# Shaping a nanobody against HupF

The target is the hydrogenase assembly protein HupF.

Target sequence: MCLGIPGRIVEIVDDSFDIAKVEVSGVKRNVSITLVRAEGIAPGDWVLVHVGFAMSKINEQEAMETQKALKLMGDPYTDELAMFHKSQIE

Starting nanobody, numbered sequentially along the chain: EVQLVESGGGLVQPGRSLTLSCAASGFTSDNPQMGWYRQAPGKQRELVAAIVFDWTPYADSVKGRFTISRDNAKNSIYLQMNSLRPEDTALYYCARIDFDAGKNIIVWGQGTQVTVSS

Co-folded model of the target and the binder:
Amino acid sequence: MCLGIPGRIVEIVDDSFDIAKVEVSGVKRNVSITLVRAEGIAPGDWVLVHVGFAMSKINEQEAMETQKALKLMGDPYTDELAMFHKSQIE
Amino acid sequence: EVQLVESGGGLVQPGRSLTLSCAASGFTSDNPQMGWYRQAPGKQRELVAAIVFDWTPYADSVKGRFTISRDNAKNSIYLQMNSLRPEDTALYYCARIDFDAGKNIIVWGQGTQVTVSS
């Protein structure tokens, strides 16, 4: 199981319950940011997302390097991306 | 339908302890996040403590004094509150956040009042 995929914070949806909207490859989903709340999360920040949760705050360079590494791994990247996409019912 | 029932609140003197309980029923899926939130009159609701997977984040103001725990057999979470201070006075809510198929569902109860006063 991967530790997460890089996503960019688009907006804070619910400050009281630590929910933010995160974008990964053009797809936006609500994500819990409770685990990273103490680090100060704002639009434009990057996080690693796993199954609807922001697991850590990262900078843009870390995000790019992580995305490269995950794409080279194949299946773990595909699995995380699918889980992120499945957080939306069509 | 998920229901959350808080209990254990009360009036206590500064420096004393209380244990809050939250019993959950009607769960339809695994939920990796449950927690305690509090709101004082005229203030915004704030996180006190949560369980997210195996992590237990705490608000800075309660670290070292409060401990959150979970008993999966009883479908319950608890908040042990030690060394209580007047600023801990608030309505305490148990909350559950589900990420179910593209929806964020927040379930919380009516709360239990904690009042810390001389």
């Amino acid at each position: 199981m991967c530790l997460g995929i890089p996503g960019r914070i688009v907006e804070i949806v619910d400050d009281s319950f630590d929910i933010a909207k995160v974008e990964v490859s053009g797809v936006k989903r609500n994500v819990s940011i409770t685990l990273v709340r103490a680090e100060g999360i704002a639009p434009g920040d990057w996080v690693l997302v796993h199954v609807g949760f922001a697991m850590s705050k990262i900078n843009e360079q870390e995000a790019m390097e992580t995305q490269k590494a995950l794409k080279l791994m194949g299946d773990p990247y595909t699995d995380e991306l699918a889980m992120f996409h499945k957080s939306q019912i069509e | 339908e998920v229901q959350l029932v808080e209990s254990g609140g009360g009036l206590v003197q500064p420096g004393r302890s209380l244990t809050l309980s939250c019993a959950a029923s009607g769960f339809t899926s695994d939920n990796p996040q449950m927690g305690w939130y509090r709101q004082a009159p005229g203030k915004q609701r704030e996180l006190v403590a949560a369980i997210v997977f195996d992590w237990t984040p705490y608000a800075d103001s309660v670290k070292g004094r409060f401990t959150i725990s979970r008993d999966n057999a009883k479908n319950s979470i608890y908040l042990q509150m030690n060394s209580l201070r007047p600023e801990d006075t608030a309505l305490y809510y148990c909350a559950r956040i589900d990420f179910d198929a593209g929806k964020n569902i927040i379930v919380w109860g009516q709360g239990t009042q904690v009042t810390v006063s001389s």

Nothing here rests on a binding measurement: structures and outcomes alike are predicted.

## The CDR loops around target Phe53 and Leu35

What does F53Y+I97V do to the starting design, our first incumbent? Binder Phe53, in CDR2, rests against target Val51, Phe53 and Met55, while Ile97, in CDR3, grazes target Phe17.

Result: Predicted affinity falls, and no reliable binding pose emerges. The added hydroxyl may be costly to bury in a nonpolar patch, though the shorter side chain at 97 could also contribute.

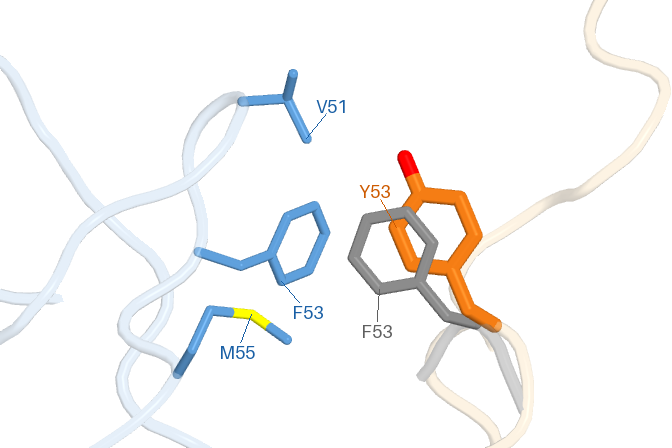
F53Y overlaid on the incumbent's pose beside target Val51, Phe53 and Met55, with the old side chain gray, the new one orange and target residues blue. In every panel, a dashed line is a polar contact in that particular model; the text follows the consensus of the predictions, so the two can differ.

How does Y58V+F99R fare? Binder Tyr58, in CDR2, only brushes target Arg37, whereas Phe99, in CDR3, lies against target Phe53.

Result: The variant underperforms in silico and cannot be placed with confidence. A charged arginine is plausibly a poor substitute for a ring beside another ring, but the two mutations are not separated.

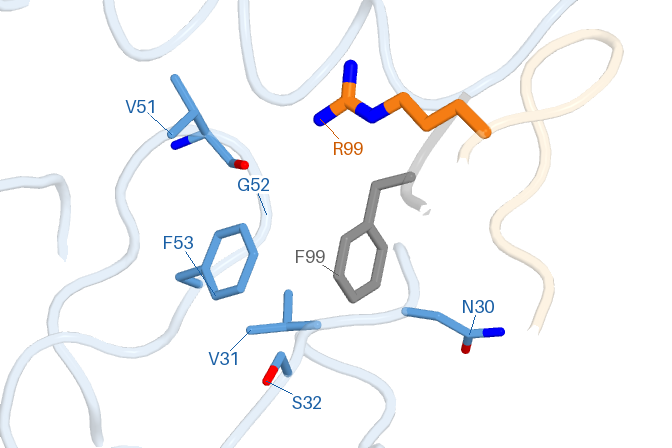
F99R overlaid on the incumbent's pose near target Asn30, Ser32 and Phe53.

And P57K alone? Binder Pro57, in CDR2, sits against target Leu35.

Result: This is expected to be a weaker binder, with its contacts left uncertain. Proline offers leucine a compact nonpolar surface and restrains the backbone, and a flexible, charged lysine probably does neither as well.

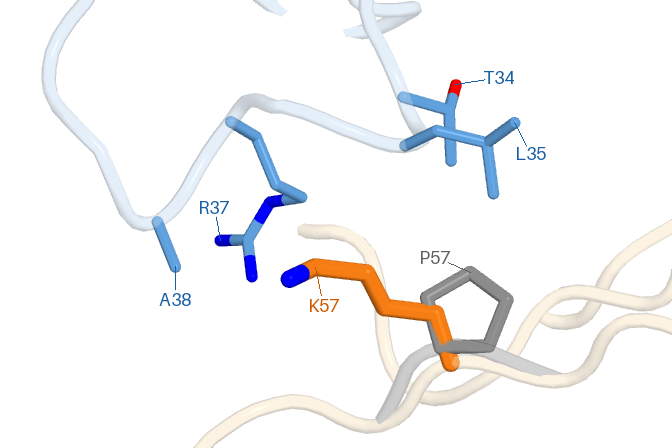
P57K overlaid on the incumbent's pose near target Thr34, Leu35 and Arg37.

What happens with F99H, which exchanges the binder ring touching target Phe53 for a different aromatic ring?

Result: Predicted affinity decreases, with no dependable pose. Histidine is smaller and more polar than phenylalanine, which suggests that this position needs hydrophobic surface and that aromaticity alone is insufficient.

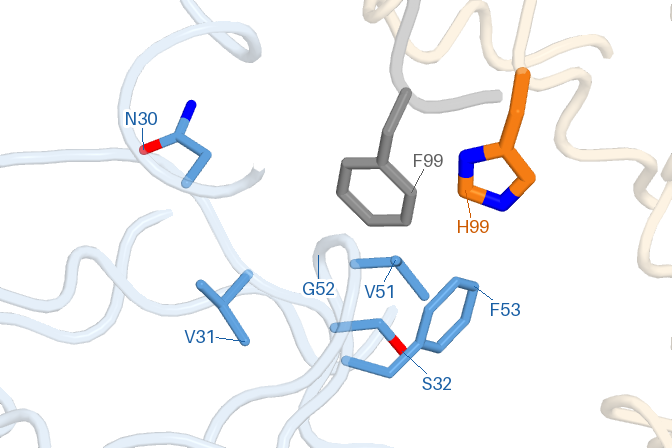
F99H overlaid on the incumbent's pose near target Val31, Gly52 and Phe53.

What if bulk shifts along CDR3, as in F99T+I106F? Binder Phe99 meets target Phe53, and Ile106 leans on target Phe17 and Ile19.

Result: Predicted affinity falls, and the new contacts are unreliable. Threonine probably covers too little of the surface that Phe99 occupies, and a ring at 106 might crowd its neighbors.

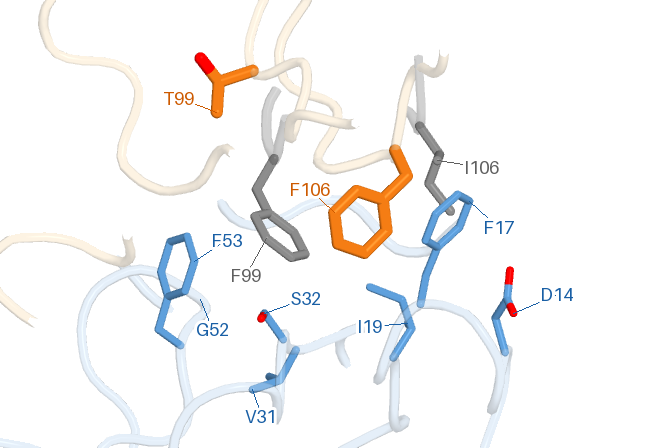
F99T+I106F with target Phe17, Ile19, Ser32 and Phe53.

Where does F53I+A101S rank? Binder Phe53 covers target Val51, Phe53 and Met55, and Ala101, in CDR3, just reaches target Lys86 and Ser87.

Result: It underperforms in silico, without a trustworthy pose. Isoleucine is hydrophobic but branches next to the backbone, so its shape may suit the patch poorly. An effect of the serine cannot be excluded.

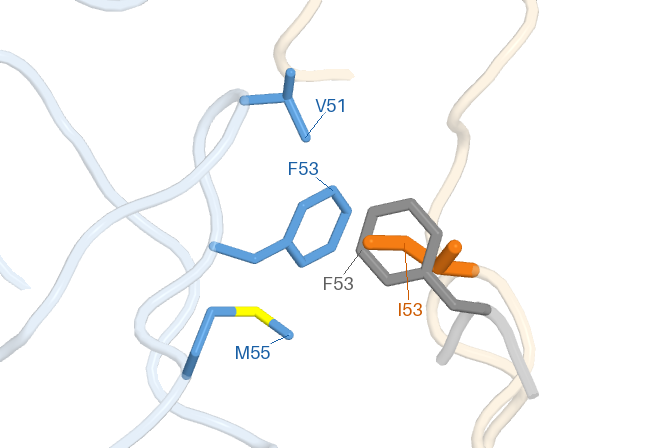
F53I with target Val51, Phe53 and Met55.

## Around target Ser32, Thr34 and Phe17

What comes of Q33Y+A95L? Binder Gln33, in CDR1, hydrogen-bonds to target Ser32 and Thr34 and nestles against Thr34 and Phe53. Binder Ala95, at the base of CDR3, touches target Phe17.

Result: The variant is expected to be a weaker binder, and its placement is unclear. A rigid tyrosine may fail to reproduce the amide's hydrogen bonds, or leucine may need more room than position 95 offers.

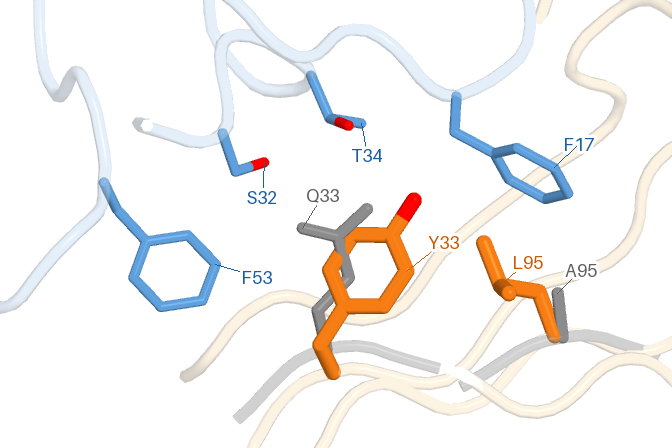
Q33Y+A95L overlaid on the incumbent's pose with target Phe17, Ser32, Thr34 and Phe53.

How about Q33L+P57Y? These mutations replace the binder's amide at target Ser32 and Thr34 and its proline at target Leu35.

Result: Predicted affinity decreases, and no convincing pose is found. Leucine is close to glutamine in size, but its side chain cannot hydrogen-bond. That loss is a likely cause, as is the removal of proline.

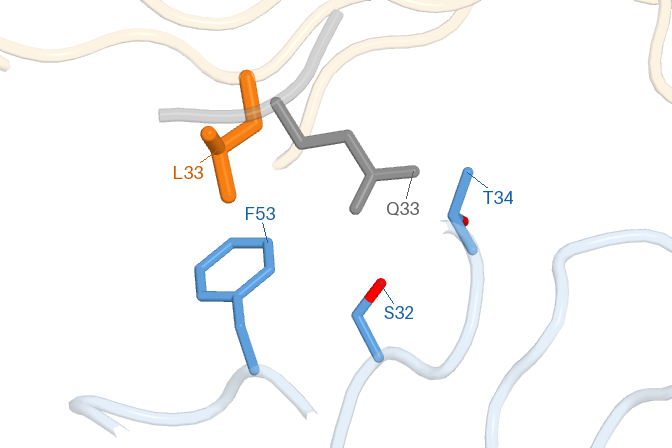
Q33L overlaid on the incumbent's pose with target Ser32, Thr34 and Phe53.

What does A95M do by itself? It turns the binder's methyl group beside target Phe17 into a long, flexible side chain.

Result: Predicted affinity falls, leaving the geometry uncertain. Methionine usually pairs well with aromatic rings, so limited space is a likelier explanation than mismatched chemistry.

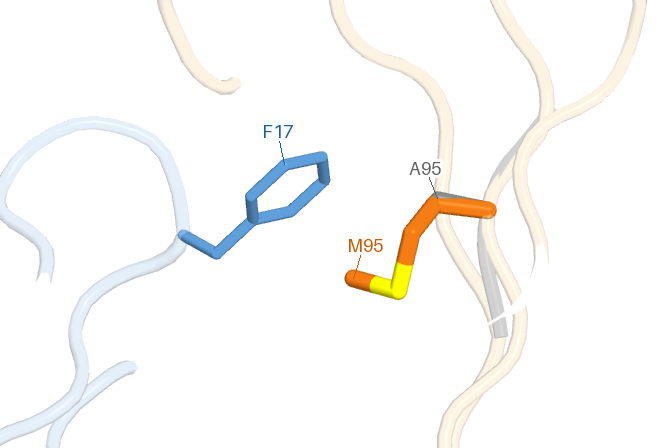
A95M overlaid on the incumbent's pose beside target Phe17.

## The CDR3 tip and the CDR2 face

What follows from F99H+G102A? Binder Phe99 adjoins target Phe53, while Gly102, in CDR3, skims target Lys86, Ser87 and Gln88.

Result: The pair underperforms in silico and yields no secure pose. Since F99H alone also lowers predicted affinity, we learn only that alanine at 102 does not rescue it.

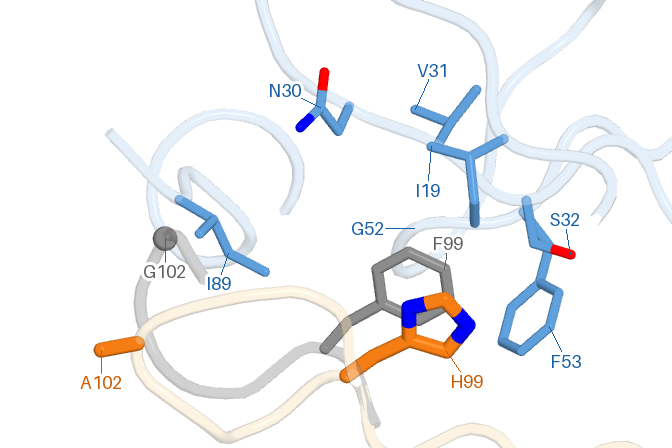
F99H+G102A with target Ile19, Asn30, Phe53 and Ile89.

How does W55R+A95V compare? Binder Trp55, in CDR2, lies across target Leu35 and Met55, and Ala95 touches target Phe17.

Result: Predicted affinity rises, and this variant becomes the incumbent. Binder Arg55 keeps the contact with target Leu35 and hydrogen-bonds to the backbone of Met55. Val95 still meets target Phe17, and binder Gly102 gains a backbone-to-backbone hydrogen bond with target Lys86. Arginine may suit this spot because its hydrocarbon stem can pack while its tip donates hydrogen bonds, although neither mutation can be credited alone.

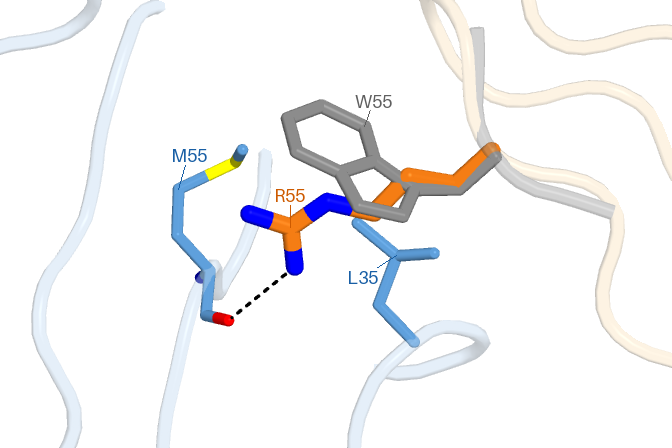
W55R with target Leu35 and Met55.

What does A50S+V52Y do to this incumbent? In CDR2, binder Ala50 has a glancing contact with target Thr34, and Val52 fits against target Leu35 and Phe53.

Result: Predicted affinity falls sharply, with no pose to rely on. Tyrosine is probably too large for the space valine fills, and the polar serine may add to the cost.

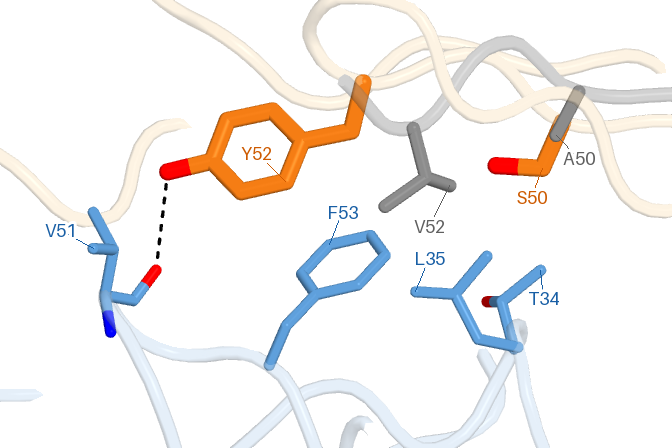
A50S+V52Y with target Thr34, Leu35, Val51 and Phe53.

And V52G+G102E? The first mutation removes the binder side chain at target Leu35 and Phe53, and the second adds one to the glycine whose backbone bonds with target Lys86.

Result: This is expected to be a far weaker binder, and its contacts cannot be assigned. Glycine at 52 could leave a hydrophobic gap, while glutamate at 102 could distort a turn that relies on glycine's flexibility. Either or both may be responsible.

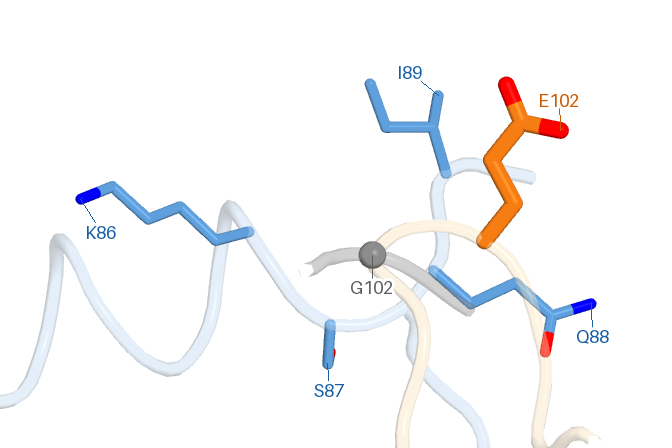
G102E overlaid on the incumbent's pose near target Lys86, Ser87, Gln88 and Ile89.

What should we expect of F53L+R55Q? Binder Phe53 now rests on target Phe53 and Met55, while Arg55 touches target Leu35 and bonds to the Met55 backbone.

Result: Predicted affinity is about unchanged, so the incumbent stays. Binder Leu53 contacts target Val51, Phe53 and Met55, and Gln55 still reaches target Leu35. The hydrogen bond to Met55 disappears, as does the one between binder Gly102 and target Lys86. Those bonds may contribute little, or leucine's fit may offset their loss; the contacts do not settle which.

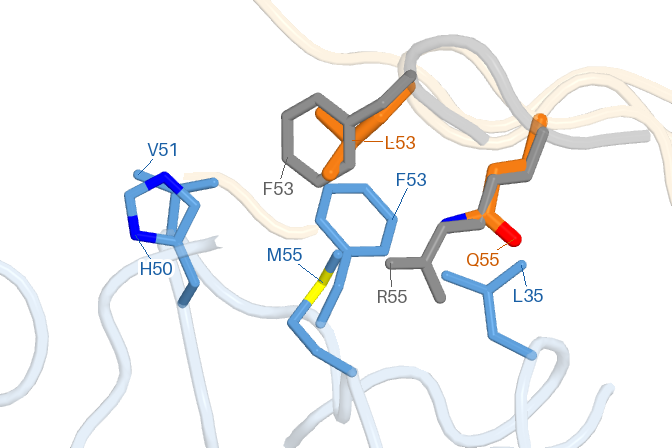
F53L+R55Q with target Leu35, Val51, Phe53 and Met55.

## CDR3 beside target Asn30 and Ser87

What is the effect of N104E? Binder Asn104, in CDR3, makes only marginal contact with target Ile19, Asn30 and Gln88 in the incumbent.

Result: Predicted affinity increases greatly, and the mutation is carried forward. Glu104 lies against target Ile19 and hydrogen-bonds to Asn30, while binder Gly102 switches its backbone partner from target Lys86 to Asn30. Glutamate's extra methylene probably supplies the reach to cover the isoleucine and accept a hydrogen bond at the same time.

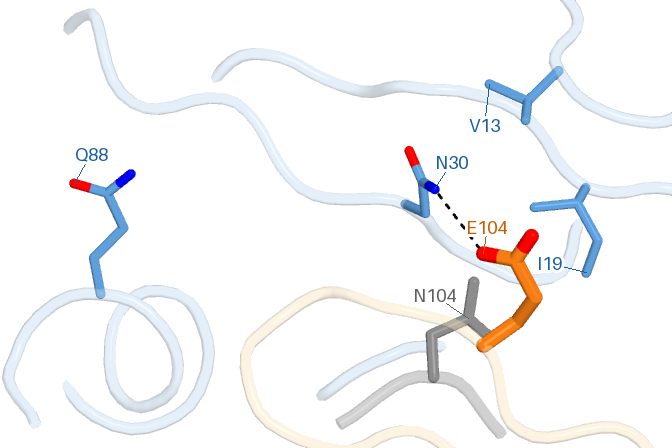
N104E with target Val13, Ile19, Asn30 and Gln88.

What does V95A+A101D bring? Binder Val95 sits against target Phe17, and Ala101 scarcely reaches target Ser87.

Result: The variant outperforms the incumbent in silico and replaces it. Asp101 forms a salt bridge with target Arg29 and a backbone-to-backbone hydrogen bond with Lys86, while the restored Ala95 only grazes target Phe17. Elsewhere, binder Pro32 meets target Phe53, binder Asp100 hydrogen-bonds to target Gln88, and binder Val52 takes over from Gln33 in packing against target Thr34. The charge pair is an appealing explanation, but no variant tests it alone.

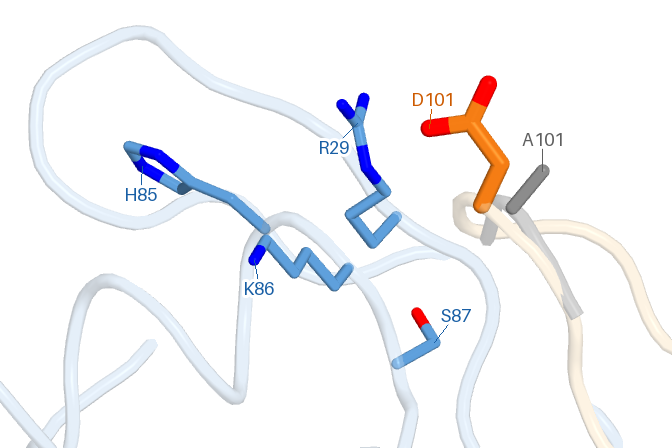
A101D with target Arg29, His85, Lys86 and Ser87.

## The whole interface

The best design overall differs from the start by W55R+A101D+N104E and is expected to be a far stronger binder, with a confidently modelled interface.

Final sequence: EVQLVESGGGLVQPGRSLTLSCAASGFTSDNPQMGWYRQAPGKQRELVAAIVFDRTPYADSVKGRFTISRDNAKNSIYLQMNSLRPEDTALYYCARIDFDDGKEIIVWGQGTQVTVSS

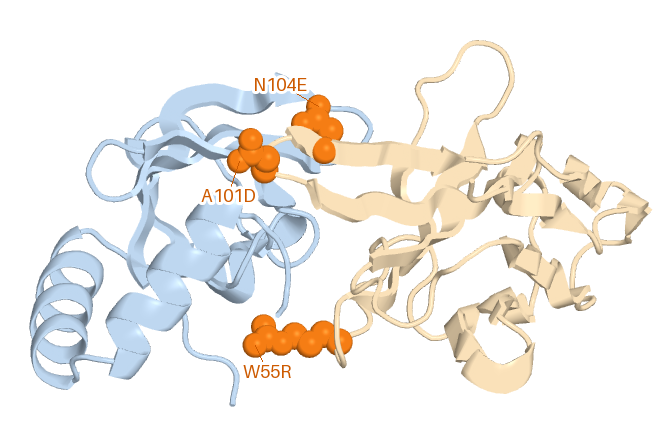
The final complex, with the target pale blue, the binder pale orange and the side chains that differ from the start as orange spheres.

What, then, does HupF want from a binder? The predictions favor a closely fitted nonpolar center over target Leu35, Phe53 and Met55. On the binder, that means a compact valine at 52, proline at 57 and phenylalanine at 99, where every replacement tried underperforms. Position 53 takes phenylalanine, with leucine tolerated alongside R55Q. A second patch, target Phe17, is surrounded by binder Ile97 and Ile106 and by framework Tyr37 and Arg45, with a small alanine or valine favored at 95.

Around these patches, the predictions favor polar groups that reach specific partners: binder Gln33 for target Ser32 and Thr34, Arg55 for the target Met55 backbone, and Asp101 for target Arg29. Binder Glu104, which spans target Ile19 and Asn30, has the clearest support because it is tested alone.

The predictions argue against polar or charged residues at binder position 99, lysine at 57 and long side chains at 95. With less certainty, since these mutations come in pairs, they also argue against tyrosine or glycine at 52, tyrosine or isoleucine at 53, and giving up Gln33 or Gly102.